Shaping a minibinder against the SMARCA4 helicase ATP-binding domain

The starting design is a 67-residue minibinder that lays two helices against the helicase ATP-binding domain of human SMARCA4 (SWI/SNF-related matrix-associated actin-dependent regulator of chromatin subfamily A member 4). All structures and outcomes here are computed predictions, untested by experiment.

Target sequence: VSLYNNNLNGILADEMGLGKTIQTIALITYLMEHKRINGPFLIIVPLSTLSNWAYEFDKWAPSVVKVSYKGSPAARRAFVPQLRSGKFNVLLTTYEYIIKDKHILAKIRWKYMIVDEGHRMKNHHCKLTQVLNTHYVAPRRLLLTGTPLQNKLPELWALLNFLLPT

Starting design: HYGHLRPKTQREIRRLQRMLRRARRIIDRNVRERGYSKGVVAYLYRLLGRMRNAVAREIREAVAADQ

In silico complex, binder last:
Amino acid sequence: VSLYNNNLNGILADEMGLGKTIQTIALITYLMEHKRINGPFLIIVPLSTLSNWAYEFDKWAPSVVKVSYKGSPAARRAFVPQLRSGKFNVLLTTYEYIIKDKHILAKIRWKYMIVDEGHRMKNHHCKLTQVLNTHYVAPRRLLLTGTPLQNKLPELWALLNFLLPT
Amino acid sequence: HYGHLRPKTQREIRRLQRMLRRARRIIDRNVRERGYSKGVVAYLYRLLGRMRNAVAREIREAVAADQ
Repeated sequence: VSLYNNNLNGILADEMGLGKTIQTIALITYLMEHKRINGPFLIIVPLSTLSNWAYEFDKWAPSVVKVSYKGSPAARRAFVPQLRSGKFNVLLTTYEYIIKDKHILAKIRWKYMIVDEGHRMKNHHCKLTQVLNTHYVAPRRLLLTGTPLQNKLPELWALLNFLLPT
Repeated sequence: HYGHLRPKTQREIRRLQRMLRRARRIIDRNVRERGYSKGVVAYLYRLLGRMRNAVAREIREAVAADQ
């Protein structure tokens, strides 16, 4: 709970094995119920974990209106009316669509941007961080962390700049 | 010690060393100023350690390629 109170950027470490997904859902429901912050929340995860995130939201917070933003261009485009109207709390998507569909997703004023640090954030980190810092508006950022998986210097530098801008 | 290497290689090594020093300063400042939890602090210094290892590896590769 101290993470969301600390400022614009924070880190959620899964030190006690509670599961980053469950802790994130608990944070979101806390913000919605006790701080009346209904989003929109942007959650950026590896594609391989997206289905599990959607499942865990359905299990632990079924009242949260989520959009799983993935699939063909037509499938993603079908969400645009809902996104434009603001009739959702959480958008789940992957790194690819943050970059590819920024002309749609960056128009939304996000309350929180939450990035899951998966082991697939290798060379994507520089591009992803650039796009997020340049095009997206989100006053609060949360990094979901386990052991850092990156071992290339440009990727590590990009992660540092995402966490600690300036 | 790198004084025998080509000037291009020496410049790259100095760039890598400066990057690591800057990363340390950034982390130290934010840890001092932001009141992070012990878990967050531990994560940031693990990140710095991985950066130190990556810099060391790049320097070793640059030295090897110079020969």

On the binder's first helix, M19, R22 and A23 lie against target W157, I27 meets target L160, and I26 and N30 meet target L164. On the second, V40, Y43 and L44 gather around target I11, while L47, M51, A54 and V55 cover a hydrophobic helical surface that includes target L153, L156, L159 and L160. Binder R50 and R57 hydrogen-bond to the target backbone at P148 and N151, respectively. Each set of replacements is made on the best binder so far, called the working design.

Design 1. One would expect the R22E, N30L, G39F, M51I variant to bind about as tightly as the starting design. Binder E22 still lies against target W157 and F39 reaches target E15, but L30 loses target L164. Of the methionine's four target partners, the shorter, branched I51 keeps only L156. New hydrogen bonds from binder R34 to target N7 and N9 may offset these losses. The replacements are not kept.

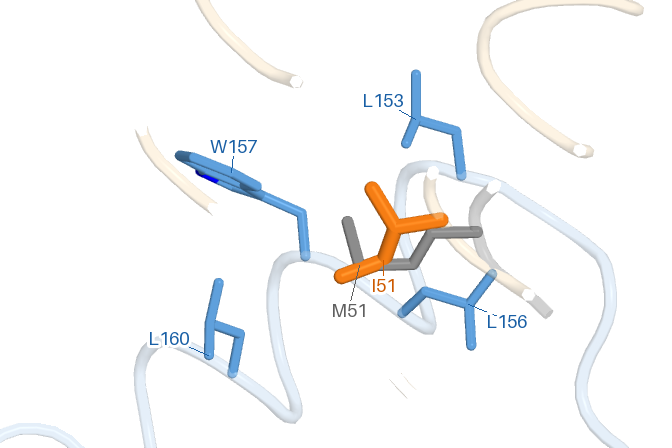
M51I beside target L153, L156, W157 and L160, with the old side chain gray, the new one orange and target residues blue. Throughout, dashed lines are the polar contacts of just the one model drawn; some don't hold up in repeat predictions, and the text doesn't count them.

Design 2. The predicted interface for N30A, Y43S and L47V is likely worse than that of the working design. All three shrink side chains that touch the target: N30 at its L164, Y43 at its I11, L143, T145 and P148, and L47 at its L156, L159 and L160. Lost packing is a plausible cause, although the variant cannot be placed reliably.

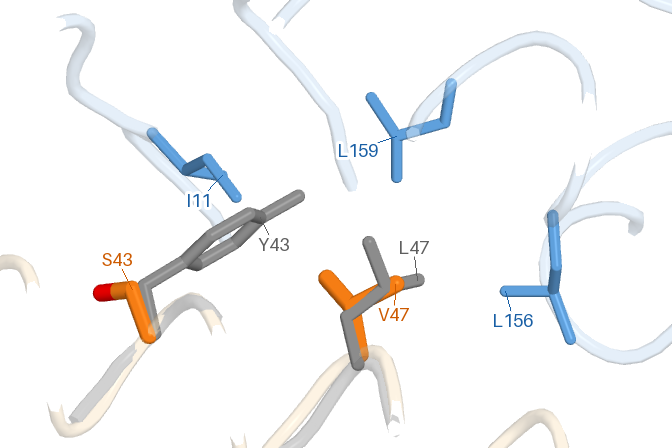
Y43S and L47V near target I11, L156 and L159, with the old binder laid onto the new pose.

Design 3. The set A23M, I27N and R50F is predicted to underperform the working design by a wide margin. Its position is uncertain, so we reason from the old contacts. Asparagine puts a polar group where isoleucine meets target L160, phenylalanine has no side-chain donor for the backbone of target P148, and methionine may crowd target W157.

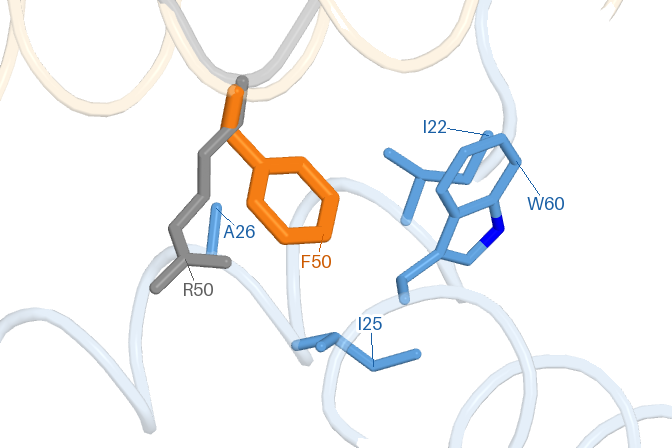
R50F with target I22, I25, A26 and W60, the old binder overlaid on the new pose.

Design 4. The binder with I26F, G39Q and Y43W is a weaker predicted hit than the working design. Each replacement adds bulk, at sites facing target L164, E15 and I11, respectively. The larger groups may not fit together, but no dependable pose is available to show it.

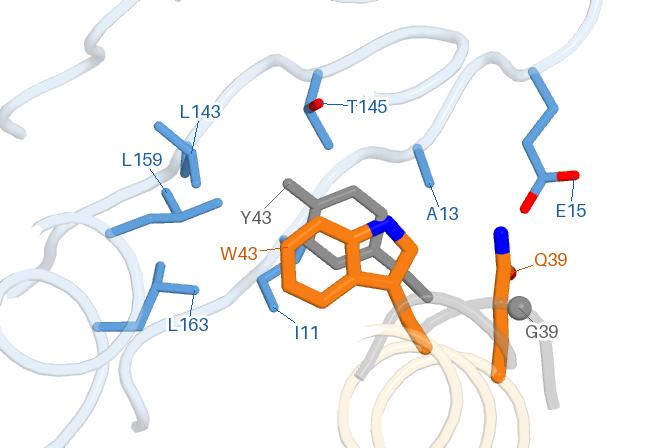
Y43W and G39Q with target residues including I11, E15, L143 and T145.

Design 5. With Q17E, Y43Q and M51I, one would expect slightly weaker binding than with the working design. Binder Q17 has no lasting target contact, whereas Y43 and M51 both cover hydrophobic surface. Glutamine and isoleucine may cover it less well, though the new contacts are unresolved.

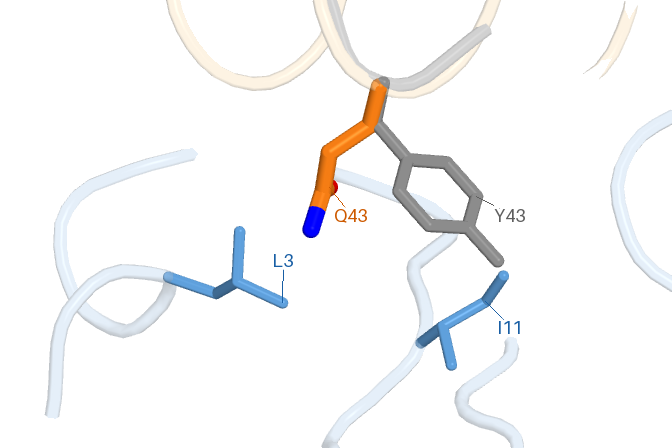
Y43Q with target L3 and I11, the old binder superimposed on the new pose.

Design 6. For D28E, G39R and R57Q, the modelled interface is likely on a par with the working design's. Binder position 28 stays out of steady contact. Where glycine only grazes target E15, R39 rests on target A13, while Q57 gives up the hydrogen bond to target N151. Gains and losses may cancel, and the working design stays.

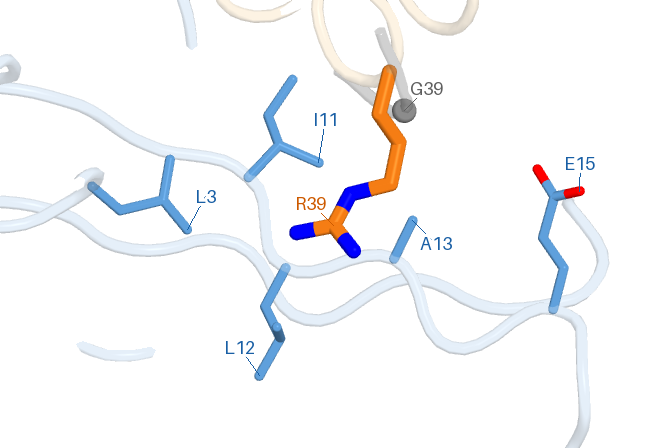
G39R among target L3, I11, L12, A13 and E15.

Design 7. The set R22E, G39E, Y43F and M51W is predicted to fall far short of the working design. Tryptophan may be too bulky for the methionine's place among target L153, L156, W157 and L160, and binder E39 could repel target E15. Without a trustworthy pose, these remain guesses. The starting design is still the working design.

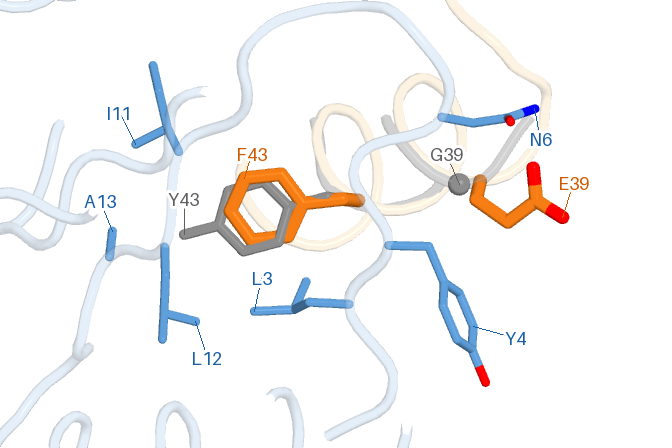
Y43F and G39E with target residues including Y4, N6 and I11, the old binder laid onto the new pose.

Design 8. The binder with R22E, I26R, G39F and Y43F is a stronger predicted hit than the working design. Where I26 simply touches target L164, R26 hydrogen-bonds to that residue's backbone and to target N161. A long side chain tipped with donors plausibly suits this polar edge of the hydrophobic surface. Binder F43, lacking the tyrosine hydroxyl, keeps target I11 and trades its other partners for target L149. Binder F39 only brushes target I11, and E22 stays on target W157. No single replacement can take the credit, and all four are carried forward.

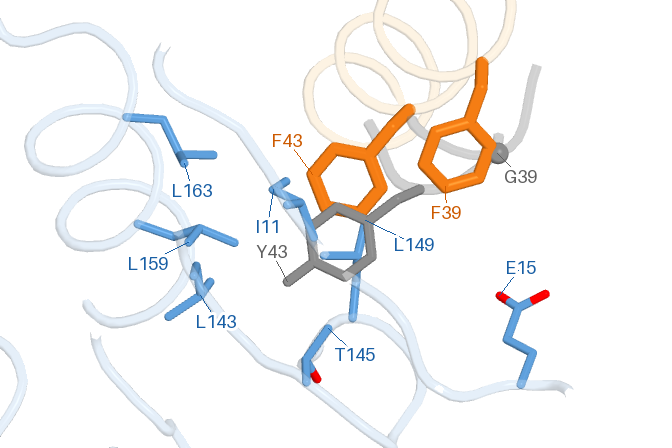
Y43F and G39F with target residues including I11, E15, L143 and L149.

Design 9. One would expect the N30L, K38P, V40E, M51I variant to bind more weakly than the new working design. Proline may disturb the start of the second helix, and glutamate puts a charge where V40 touches target L8. Isoleucine also reshapes the side chain facing target L156, W157 and L160. The pose is too uncertain to separate these effects.

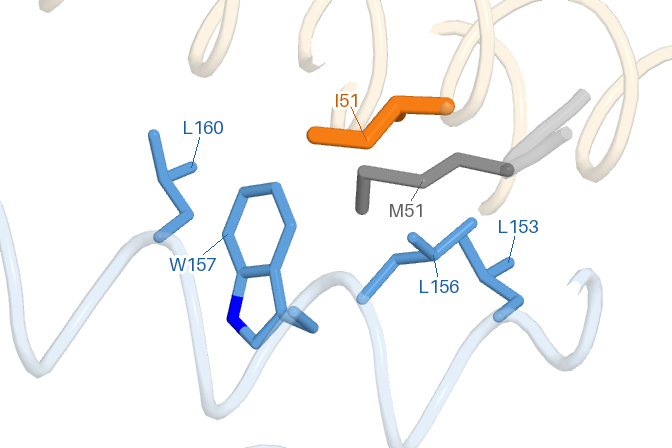
M51I with target L153, L156, W157 and L160.

Design 10. The computed interface for R26I, M51I and R60Q is likely worse than that of the working design. Binder R60 has no steady partner to lose, but isoleucine at 26 cannot make the arginine's hydrogen bonds to target N161 and L164. That loss is a reasonable suspect, although M51I may contribute and the new arrangement is unclear.

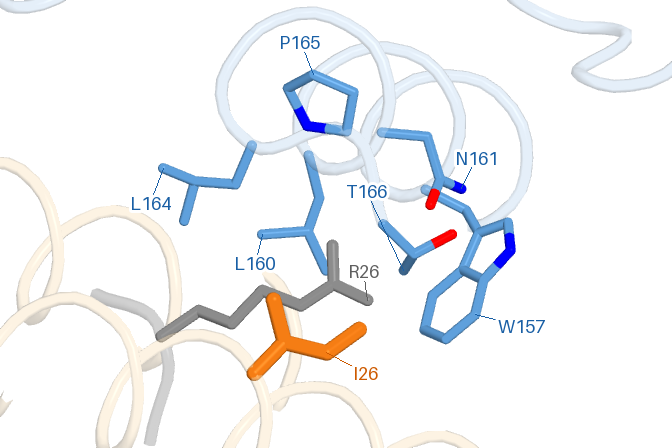
R26I with target residues including W157, L160, N161 and L164.

Design 11. The set G35N, V40Q, F43Q and R57Q is predicted to roughly match the working design. Binder positions 35 and 57 lose their hydrogen bonds to target N6 and N151, and position 43 leaves target I11 and L149. In exchange, binder Q40 and S37 both hydrogen-bond to target N9. In this arrangement, new polar contacts seem able to make up for the ring. The working design is unchanged.

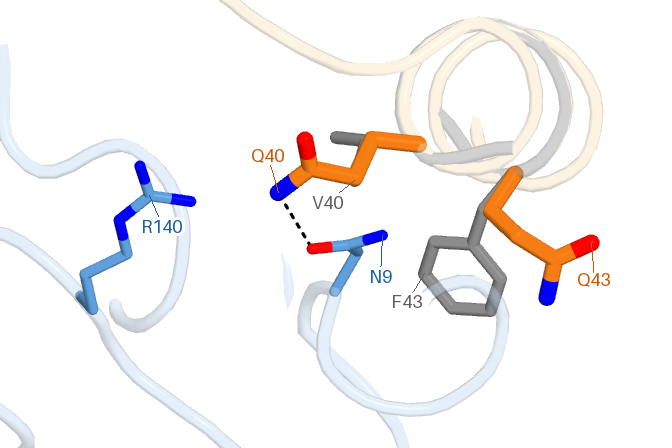
V40Q and F43Q with target N9 and R140, the old binder overlaid on the new pose.

Design 12. The binder with F43W, L47W and V55W is a weaker predicted hit than the working design. Binder L47 already nestles among target L149, L156, L159 and L160, with F43 on target I11 and V55 on target L153. Three tryptophans may overfill this face, though no reliable placement emerges to confirm it.

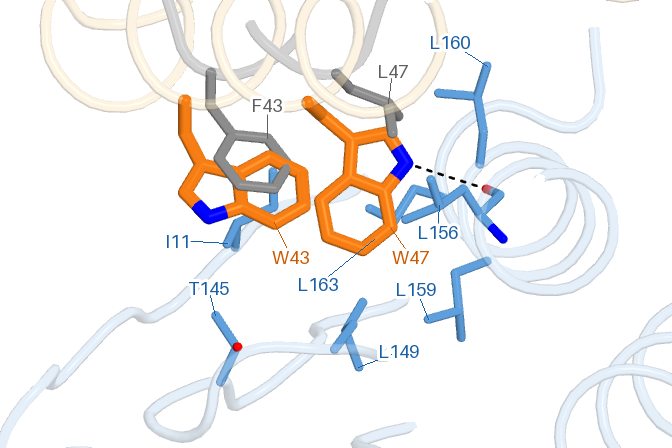
L47W and F43W with target residues including I11, L149, L156 and L160.

Design 13. With N30L, V40E and L44H, one would expect tighter binding than with the working design. The binder shifts on the target. Position 40 leaves target L8, and its glutamate forms a salt bridge with target R140 and a hydrogen bond with target Y112, while lying against target L27 and L31. Position 44 moves from target L164 to L142, which binder F43 now also touches, and L30 keeps target L164. N30L and V40E also occur in design 9, so their value seems to depend on their company, perhaps on whether the carboxylate finds partners. All three replacements are carried forward.

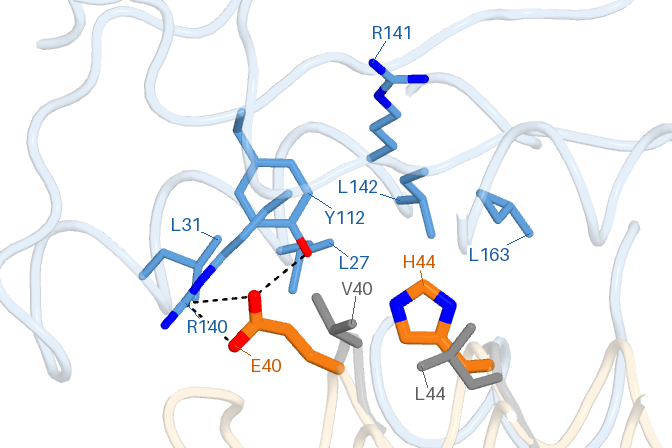
V40E and L44H with target residues including Y112, R140 and L142, the old binder laid onto the new pose.

Design 14. For Q17E, V41S and M51I, the predicted interface is likely far better than the working design's. Binder positions 17 and 41 have no steady target contact before or after, and I51 keeps target L156 and L160 but gives up W157. Elsewhere, binder A23 regains target W157, and F39 adds target A26 and L27. The helices may seat more snugly, but the contacts do not explain so large a gain, and earlier sets containing M51I bring none. All three replacements join the working design.

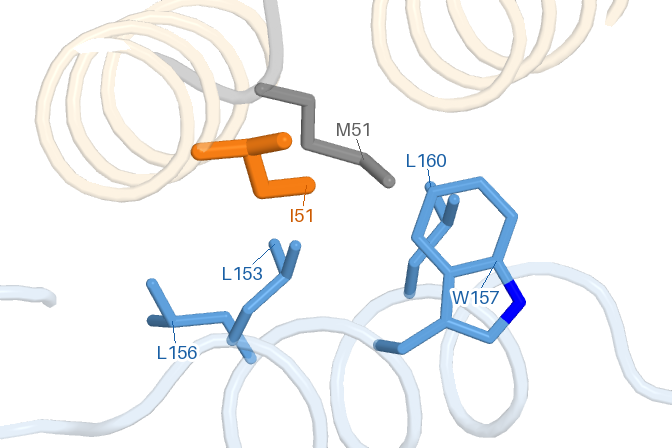
M51I alongside target L153, L156, W157 and L160.

Design 15. The set F39L, F43Q and H44L is predicted to trail the working design badly. Before the change, binder F39 lies against target L8, A26, L27 and Y30, F43 against target Q23, L27, L142 and L144, and H44 against target L142 and L163. The variant's own contacts are uncertain, but removing the rings probably strips this patch of packing. F43Q is tolerated in design 11, before the shift gives that ring its present partners.

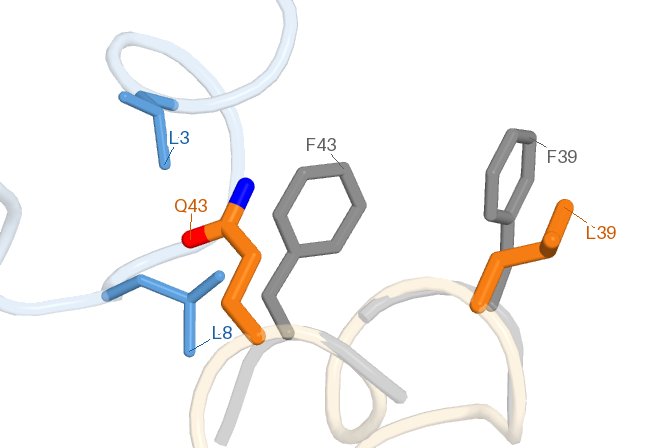
F39L and F43Q with target L3 and L8, the old binder superimposed on the new pose.

Design 16. The binder with R26M, V55W and E58V is a far weaker predicted hit than the working design. Methionine has much of arginine's length but cannot donate its hydrogen bond to target N161. Tryptophan may crowd target L153, which binder V55 touches and E58 only skims. Neither idea can be checked against a firm pose.

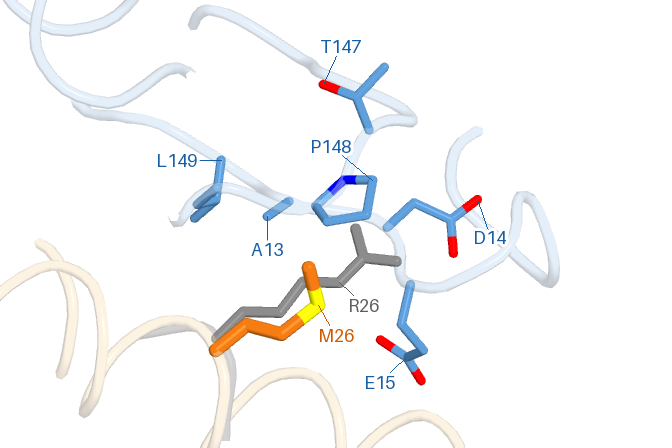
R26M with target residues including D14, E15 and P148, the old binder overlaid on the new pose.

Design 17. One would expect the R26I, E40V, F43Q variant to bind much more weakly than the working design. It removes the groups that bond to target N161, Y112 and R140, along with the ring lying against target L27 and L142. It has no well-defined placement, and the likely cause is the loss of several anchors at once.

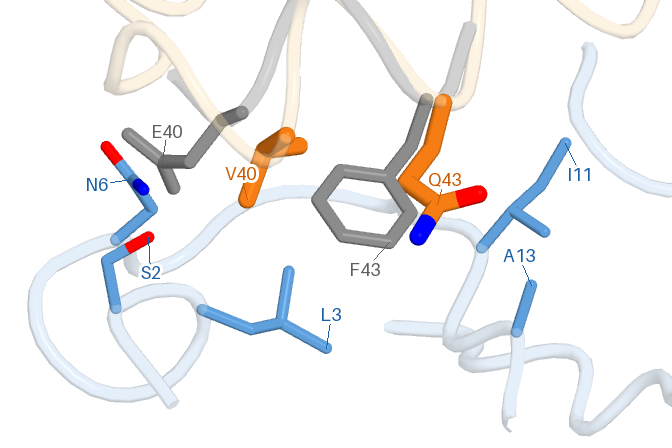
F43Q and E40V with target residues including L3, N6 and I11, the old binder laid onto the new pose.

Design 18. The modelled interface for A23R, F39R and R52Q is likely far worse than that of the working design. Binder R52 has no steady target partner, but A23 sits against target W157 and F39 in the largely nonpolar patch around target L27 and Y30. Long, charged side chains probably suit these sites poorly, though where they end up is unknown. Arginine at 39 is tolerated in design 6, where it faces a different surface.

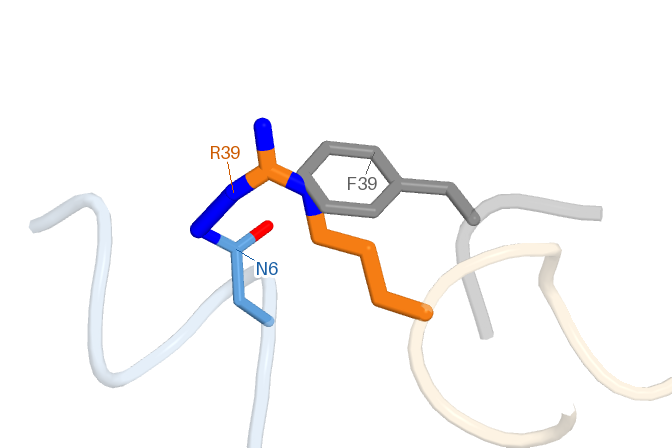
F39R with target N6, the old binder superimposed on the new pose.

Design 19. The set L30M, F43L and R46L is predicted to rank far below the working design. Leucine at 46 cannot keep the arginine's salt bridge with target D14 or its hydrogen bond to target Q23. Leucine at 43 offers less surface than the ring, and methionine at 30 brings a more flexible chain to target L164. With the pose in doubt, the share of each is unknown.

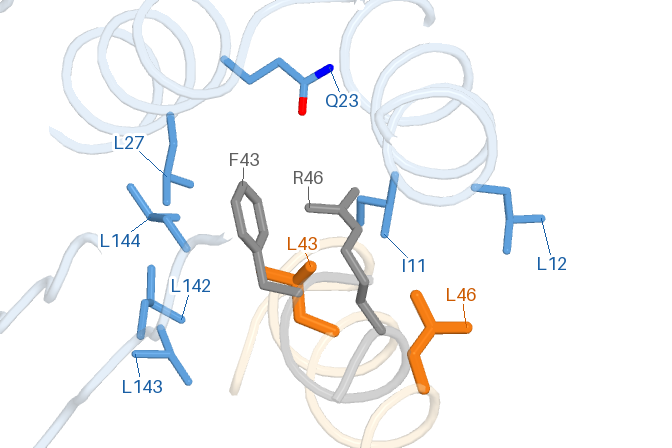
F43L and R46L with target residues including Q23, L27, L142 and L144.

The best binder overall is design 14, which has a confidently modelled interface and is predicted to be far better than the start. It carries Q17E, R22E, I26R, N30L, G39F, V40E, V41S, Y43F, L44H and M51I.

Final design: HYGHLRPKTQREIRRLERMLREARRRIDRLVRERGYSKFESAFHYRLLGRIRNAVAREIREAVAADQ

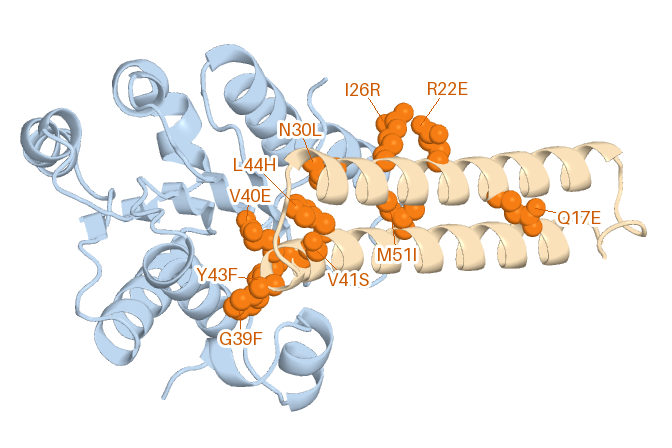
The whole final complex, with the target pale blue, the binder pale orange and side chains that differ from the start as orange spheres.

The predictions favor a binder that covers two hydrophobic patches. The helical surface from target L153 to L160, with nearby L164, takes small and medium nonpolar side chains: binder M19, A23, I27, L30, L47, I51, A54 and V55. The patch formed by target A26, L27, Y30, L142 and L144 takes rings, with phenylalanine at binder positions 39 and 43 and histidine at 44.

Around these patches, the predictions favor charged side chains with definite partners. Binder R26 reaches target N161, E40 pairs with target Y112 and R140, R46 pairs with target D14 and Q23, and R50 and R57 bond to the target backbone at T147 and N151.

They disfavor sets that put tryptophan at binder positions 43, 47, 51 or 55, enlarge A23, or, in the final pose, remove the rings at 39 and 43 or the charged groups at 26, 40 and 46. Because every design changes several residues together, each preference is an inference, and the same replacement can fare differently once its neighbors or the pose change.